# Reading the interface between a nanobody and chromosomal protein MC1

The starting design is a 119-residue nanobody that finds no dependable position on its target, chromosomal protein MC1. All structures and outcomes here are computed, and none has been measured.

MC1 target: SNTRNFVLRDEEGNEHGVFTGKQPRQAALKAANRGDGTKSNPDVIRLRERGTKKVHVFKAWKEMVEAPKNRPDWMPEKISKPFVKKEKIEKIE

Starting nanobody: QVKLQESGGGLVQPGGSLRLSCASSVPLAILVVTGWYRQAPGKQRELVAGIFNYGGPIYADSVKGRFTISRDDAKNTVFLQMNSLTTEDTAVYYCNAIELVGTLFVFYWGQGTQVTVSS

In silico complex, binder last:
């Protein structure tokens, strides 16, 4: 399978939640959706790919943005959109 | 190119239940909305249910309380559980996905699956 599994990691090294994606960014966007980050106060998320010692670190937030003009009628004019910015990759022991 | 494949349609008696499935060729997390529309003969296609990547579901008024949309991210699959079916639910049901590409939505459609509710 091309799908990779990532777990959220807190600063104490506890891991919870499983997020999937073909790339770490896809998993990070899922995590951003479920968080409380804002552009001015983003969350820091740490995703370890299962089976590796690589931890992908992102800043993550959500913004209300204008929906594209071709939005379907039932969709609100503004929608919540997650954003992530890659910060670094850390290795653990 | 997002490809969507529906399954689970069929013939059912009034009061019965069906569960529709829609498999996506891409992870659901990259799609802004996935969901279901339906089109009955002589009527326009209408939203049945959708589930946002960032939030919970939305339902058409006519199906609230009877239909439940859900997703399985590991299988890239969206489901529509349809309970308490009536003849008014007879339609071709289409899986739909919306992706934000640049500044525009791009819409993807499945081929449709027939749901027929009759005695």
């Amino acid at each position: 399978s091309n799908t990779r599994n990532f777990v959220l990691r807190d600063e104490e090294g506890n891991e919870h939640g499983v997020f999937t994606g073909k790339q770490p960014r896809q998993a990070a966007l899922k995590a951003a959706n479920r968080g409380d980050g804002t552009k001015s106060n983003p969350d820091v998320i740490r995703l370890r790919e299962r089976g590796t010692k690589k931890v992908h670190v992102f800043k993550a937030w959500k913004e209300m943005v204008e929906a594209p003009k071709n939005r379907p009628d039932w969709m609100p004019e503004k929608i919540s959109k997650p954003f992530v910015k890659k910060e670094k990759i850390e290795k653990i022991e | 190119q997002v490809k969507l494949q529906e399954s689970g349609g069929g013939l059912v008696q009034p009061g019965g239940s069906l569960r529709l499935s829609c498999a996506s060729s891409v992870p659901l997390a990259i799609l802004v909305v996935t969901g279901w529309y339906r089109q009955a003969p002589g009527k326009q296609r209408e939203l049945v249910a959708g589930i946002f990547n960032y939030g919970g579901p939305i339902y058409a008024d006519s199906v609230k309380g009877r239909f439940t949309i859900s997703r399985d991210d590991a299988k890239n699959t969206v489901f529509l559980q349809m309970n308490s079916l009536t003849t008014e639910d007879t339609a071709v049901y289409y899986c739909n996905a919306i992706e934000l590409v640049g500044t525009l939505f791009v819409f993807y459609w499945g081929q449709g699956t027939q749901v027929t509710v009759s005695s």

Numbering runs sequentially along each chain rather than following an antibody scheme. Every mutation is in the nanobody, and each mutant is compared with the template, the best design so far.

## Histidine in place of Asn53, leucine in place of Phe105

Predicted binding is essentially unchanged. With these CDR2 and CDR3 mutations the nanobody still has no reliable pose, so there are no contacts to interpret. The starting design remains the template.

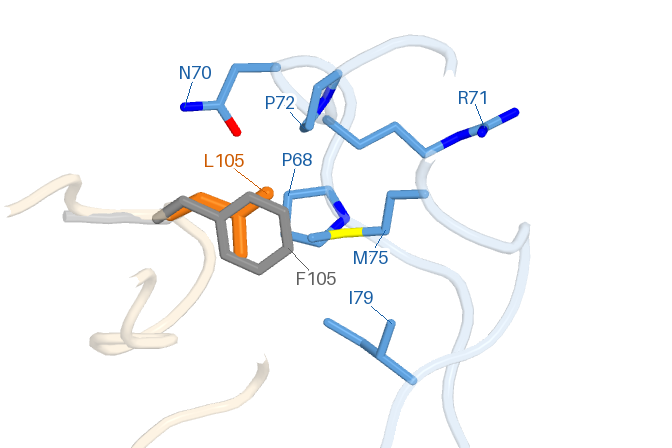
Leucine in place of Phe105 near MC1's Pro68, Pro72 and Met75, with the old binder overlaid on the new pose (old side chain gray, new orange, target blue). These views use one predicted model apiece and draw its polar contacts as dashes; the description keeps to bonds found in a majority of the models.

## Glycine in place of Ile58, tyrosine in place of Phe105

The calculation disfavors this pair. Glycine removes a hydrophobic side chain from CDR2 and tyrosine adds a hydroxyl to CDR3, but without a trustworthy pose the cause stays open.

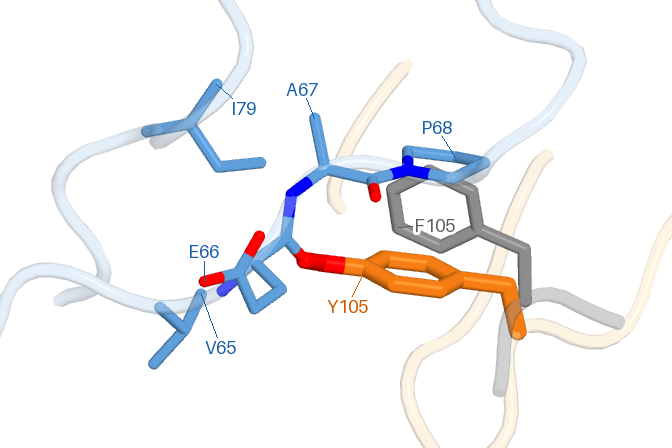
Tyrosine in place of Phe105 near MC1's Val65, Pro68 and Ile79, with the old binder overlaid on the new pose.

## Aspartate in place of Tyr54, tyrosine in place of Phe107

This mutant is predicted to bind more tightly and becomes the template. A defined pose now appears. In CDR3, Tyr107 lies against MC1's Pro72 and hydrogen-bonds to the backbone of its Asn70, while Asp54 in CDR2 only grazes target Ser80. A hydroxyl that phenylalanine lacks could help anchor the loop, though either mutation may be responsible.

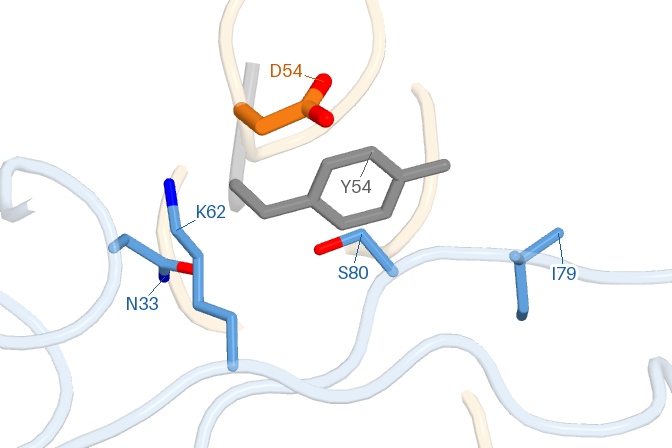
Aspartate in place of Tyr54, near MC1's Asn33, Lys62 and Ser80.

## Asparagine in place of Asp54, lysine in place of Gly56

The calculation sees little difference, and the template stands. Asn54 brushes MC1's Asn33 as well as Ser80, and position 56 makes no lasting contact either way. Nanobody Pro27 leaves target Lys30. This edge of CDR2 seems to tolerate a more positive charge.

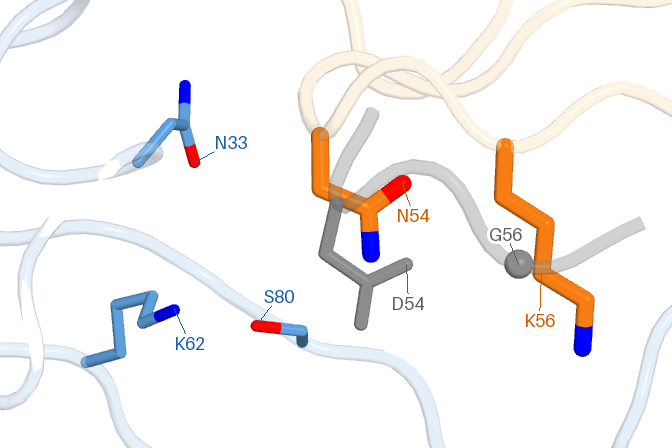
Asparagine in place of Asp54 and lysine in place of Gly56, with MC1's Asn33, Lys62 and Ser80.

## Isoleucine in place of Val33, threonine in place of Ile98

The result is a predicted loss. In the template, Val33 of CDR1 rests on MC1's Trp74 and Ile98 of CDR3 on its Pro72; the mutant has no settled pose. Extra bulk at the first site or polarity at the second could spoil this hydrophobic fit.

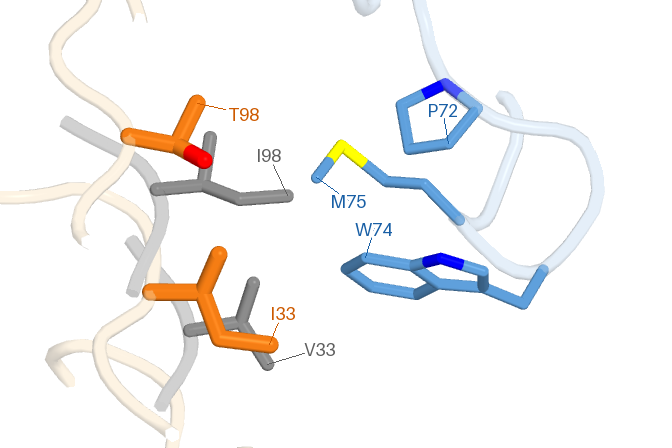
Isoleucine in place of Val33 and threonine in place of Ile98, near MC1's Pro72 and Trp74.

## Aspartate in place of Phe52, leucine in place of Ile58

Predicted binding is reduced. Both original CDR2 residues cover MC1's Trp74, with Phe52 also reaching Met75, and the pose becomes uncertain once they are replaced. A carboxylate is a poor partner for these nonpolar groups, although the leucine may contribute too.

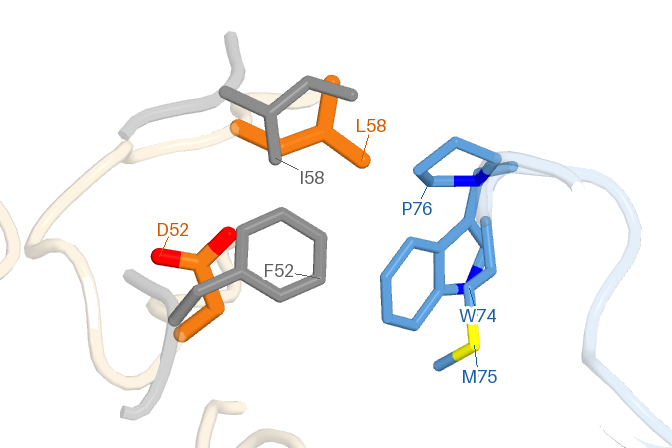
Aspartate in place of Phe52 and leucine in place of Ile58, near MC1's Trp74 and Met75.

## Serine in place of Ala29, asparagine in place of Asp54

Predicted binding holds about level, so neither mutation is kept. Asn54 gains hydrogen bonds to MC1's Asn33 and the backbone of Ser80. In CDR1, however, Ser29 only skims target Lys30 and Asn33, where alanine had packing and a backbone hydrogen bond. Nanobody Pro27 and Val32 also lose contacts, so gains and losses may cancel.

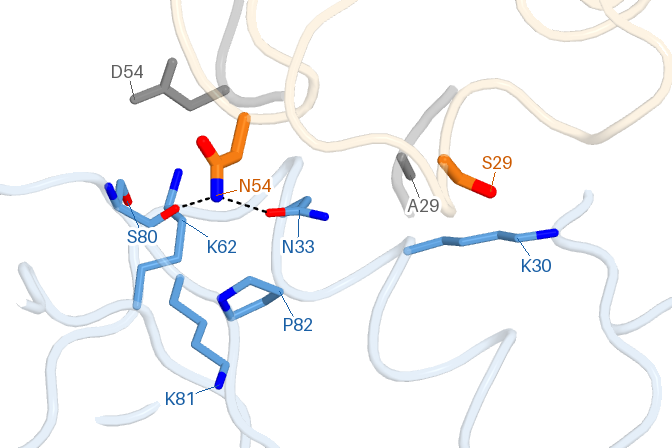
Asparagine in place of Asp54 and serine in place of Ala29, with MC1's Lys30, Asn33 and Ser80.

## Glycine in place of Asn53, tyrosine in place of Leu100

The calculation favors this mutant, and both mutations carry forward. Tyr100 in CDR3 meets the same MC1 residues as leucine, Pro68 and Lys81, perhaps offering them a broader surface. Gly53 keeps only a light touch on target Asn33 and may ease the CDR2 turn. Nanobody Val32 and Phe52 lose contact with target Ile79 and Met75, respectively, so the contacts alone do not explain the gain.

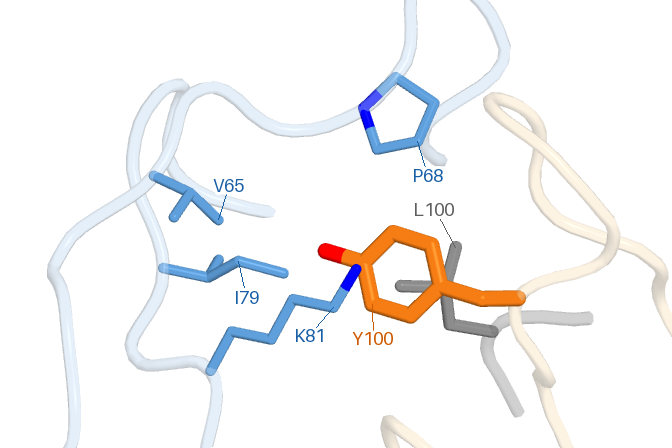
Tyrosine in place of Leu100, beside MC1's Pro68 and Lys81.

## Serine in place of Tyr100, leucine in place of Phe105

A large predicted loss follows, and the pose is no longer reliable. In the template, Phe105 nestles among MC1's Ala67, Pro68, Asn70, Arg71, Pro72, Met75 and Ile79, beside Tyr100 on target Pro68 and Lys81. Removing both rings probably strips CDR3 of much of its grip.

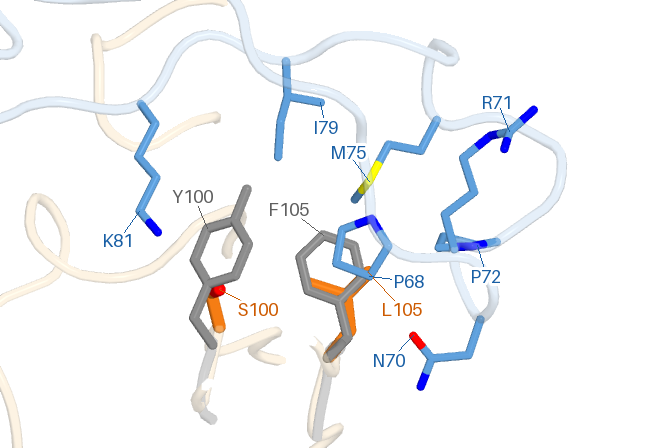
Leucine in place of Phe105 and serine in place of Tyr100, near MC1's Pro68, Pro72 and Lys81.

## Leucine in place of Phe105

On its own, this mutation is strongly disfavored by the calculation. Leucine keeps the backbone hydrogen bond to MC1's Asn70 but no longer packs against Ala67, Asn70, Pro72 or Ile79. On target Trp74, nanobody Tyr37 gains contact as Phe52 loses it. Leucine is apparently too small to fill this site. The same mutation may have gone unnoticed in the starting design because there was no settled interface to damage.

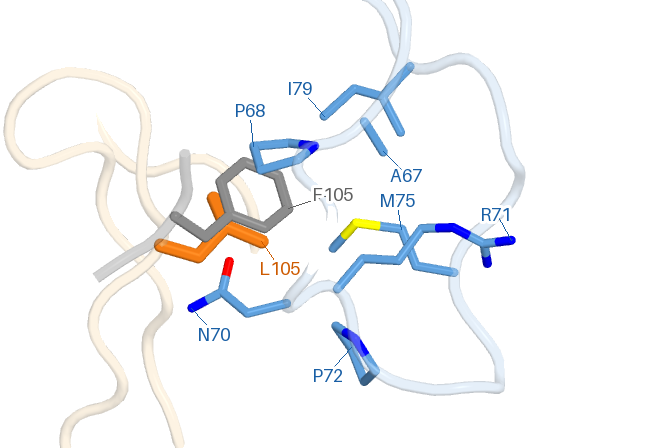
Leucine in place of Phe105, among MC1's Pro68, Arg71, Pro72, Met75 and Ile79.

## Valine in place of Gly56, phenylalanine in place of Leu104

Predicted binding is improved, making this the new template. The reason is not evident locally: Val56 makes no persistent contact, and Phe104 in CDR3 just brushes MC1's Pro68 and Asn70, whereas leucine lay against Asn70. Nanobody Phe52 does regain target Met75, which may reflect better seating.

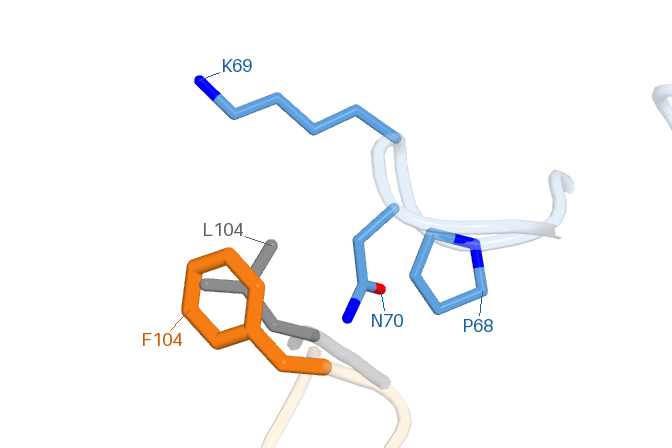
Phenylalanine in place of Leu104, near MC1's Pro68, Lys69 and Asn70.

## Arginine in place of Gly53, tyrosine in place of Phe105

This mutant is predicted to bind much more weakly. Arg53 finds no steady partner, and Tyr105 keeps most of the phenylalanine's contacts but loses MC1's Ile79. Despite some new packing elsewhere, CDR1 comes away from target Gln26 and Lys30. Either the long arginine or the added hydroxyl could be shifting the nanobody.

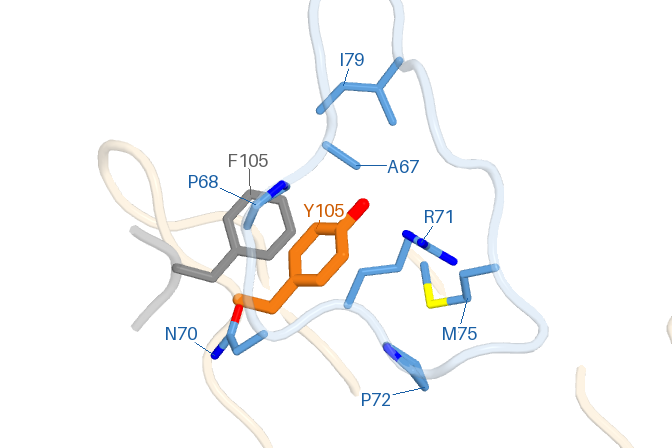
Tyrosine in place of Phe105, among MC1's Pro68, Pro72, Met75 and Ile79.

## Methionine in place of Asp54, leucine in place of Phe105

Predicted binding drops sharply. Met54 rests on MC1's Ser80 instead of Asn33. Leu105 again misses target Pro72 and Ile79, and nanobody Phe52 again leaves Trp74. The leucine could account for the loss, so little can be said about methionine.

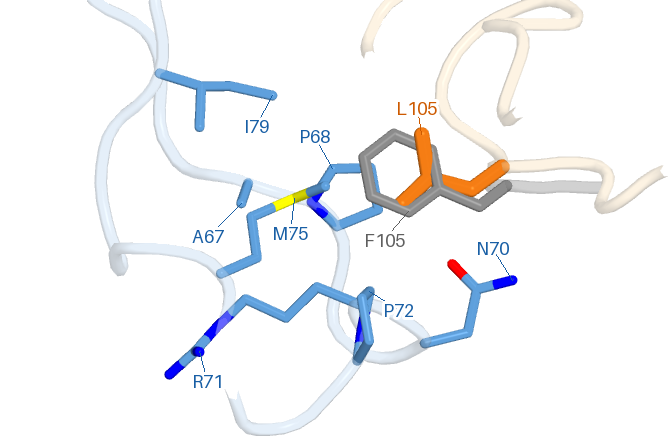
Leucine in place of Phe105, with MC1's Asn70, Pro72 and Ile79.

## Isoleucine in place of Pro57

This single CDR2 mutation gives a predicted gain and joins the template. Neither side chain stays in contact with MC1, so the effect is presumably indirect. Releasing proline's backbone constraint may help position nanobody Phe52 and Ile58 over target Trp74.

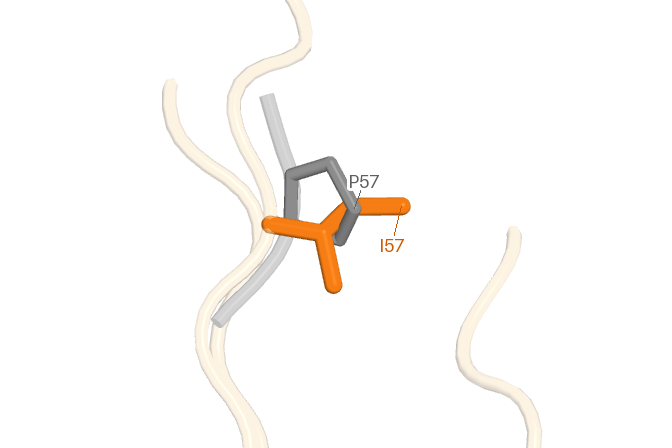
Isoleucine in place of Pro57, with no target residue close enough to draw.

## Proline in place of Asp54, leucine in place of Phe105

The calculation heavily disfavors the pair, and no dependable pose survives. Asp54 has only glancing contacts with MC1's Asn33, Lys62 and Ser80, but proline could distort the turn, compounding the loss of the Phe105 ring.

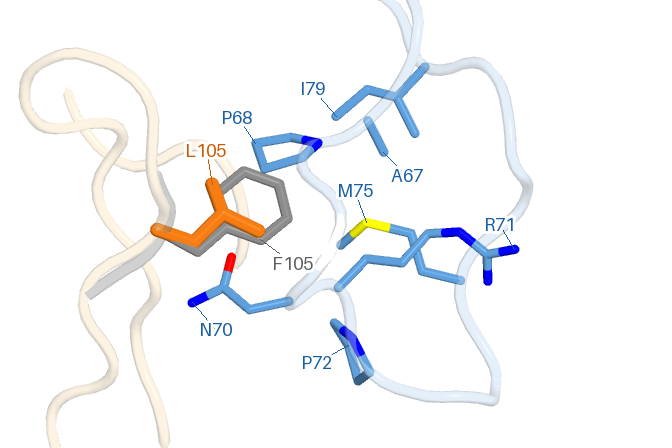
Leucine in place of Phe105 near MC1's Pro68, Pro72 and Met75, with the mutant overlaid on the template's pose.

## Tyrosine in place of Phe52, leucine in place of Tyr100

Much weaker binding is predicted. Tyr52 stays on MC1's Trp74 but loses Met75, while Leu100 still meets target Pro68 and Lys81. A hydroxyl in a nonpolar patch or less surface at position 100 could be costly, but these modest contact changes hardly explain so large a loss.

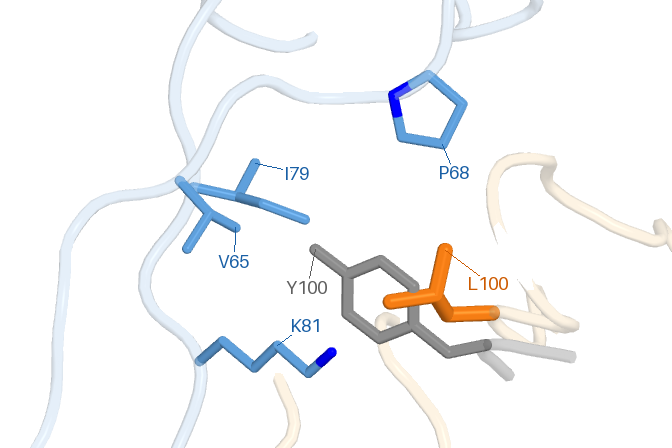
Leucine in place of Tyr100, beside MC1's Pro68 and Lys81.

## Arginine in place of Gly53, tyrosine in place of Asp54

Here the predicted loss is large. Where the template touches only lightly, Arg53 packs against MC1's Asn33 and Pro82 and hydrogen-bonds to Asn33 and the Ser80 backbone, and Tyr54 leans on Ser80. Yet nanobody Pro27 loses target Gln26, and nanobody Ala29 and Asp73 lose Lys30. Bulk in this turn may lever the nanobody off the helix, outweighing the new bonds.

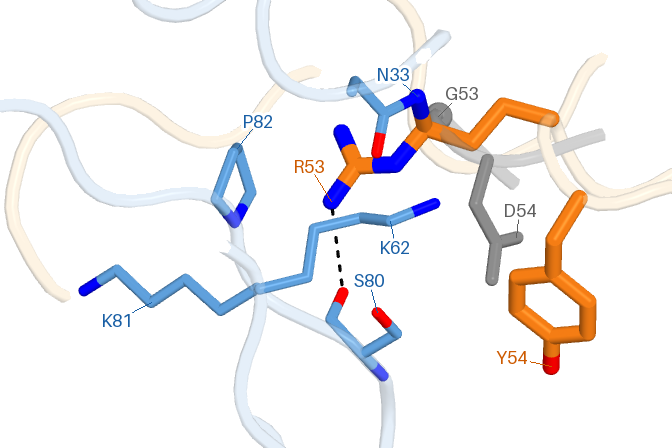
Tyrosine in place of Asp54 and arginine in place of Gly53, with MC1's Asn33, Ser80 and Pro82.

## What MC1 asks of a binder

The best design carries Gly53, Asp54, Val56, Ile57, Tyr100, Phe104 and Tyr107. It is predicted to bind far more tightly than the start, although confidence in its interface is only moderate.

Final nanobody: QVKLQESGGGLVQPGGSLRLSCASSVPLAILVVTGWYRQAPGKQRELVAGIFGDGVIIYADSVKGRFTISRDDAKNTVFLQMNSLTTEDTAVYYCNAIEYVGTFFVYYWGQGTQVTVSS

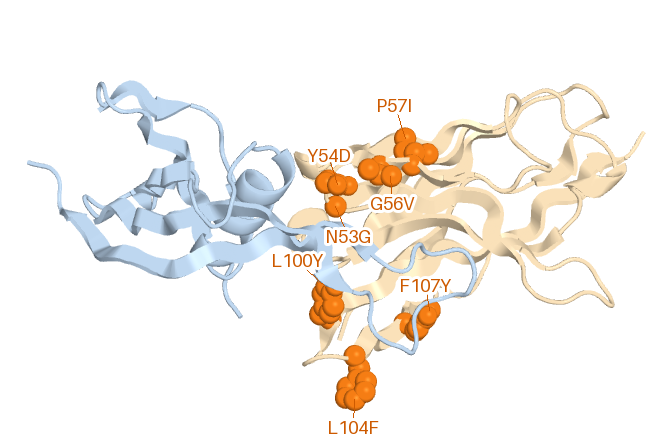
The final complex, with MC1 pale blue, the nanobody pale orange and mutated side chains as orange spheres.

The predictions favor aromatic and hydrophobic coverage of MC1's loop from Pro68 to Met75. The best-supported requirement is phenylalanine at nanobody position 105, which spans that loop and reaches target Ile79. Around it, the favored design places Tyr100 on target Pro68 and Lys81, and Ile98 and Tyr107 on Pro72, with Tyr107 also bonding to the Asn70 backbone. Nanobody Val33, Leu47, Phe52 and Ile58 surround target Trp74, and framework Tyr37 hydrogen-bonds to it.

On MC1's helix, the predictions favor keeping nanobody Pro27 and Ile30 against Gln26, and Ala29 and Asp73 against Lys30. They also favor small residues at nanobody positions 53 and 54, and isoleucine over proline at 57, away from the interface. They argue against leucine at 105 and, less certainly because those mutations came in pairs, against arginine at 53, smaller side chains at 100, and added polarity at 52, 98 or 105.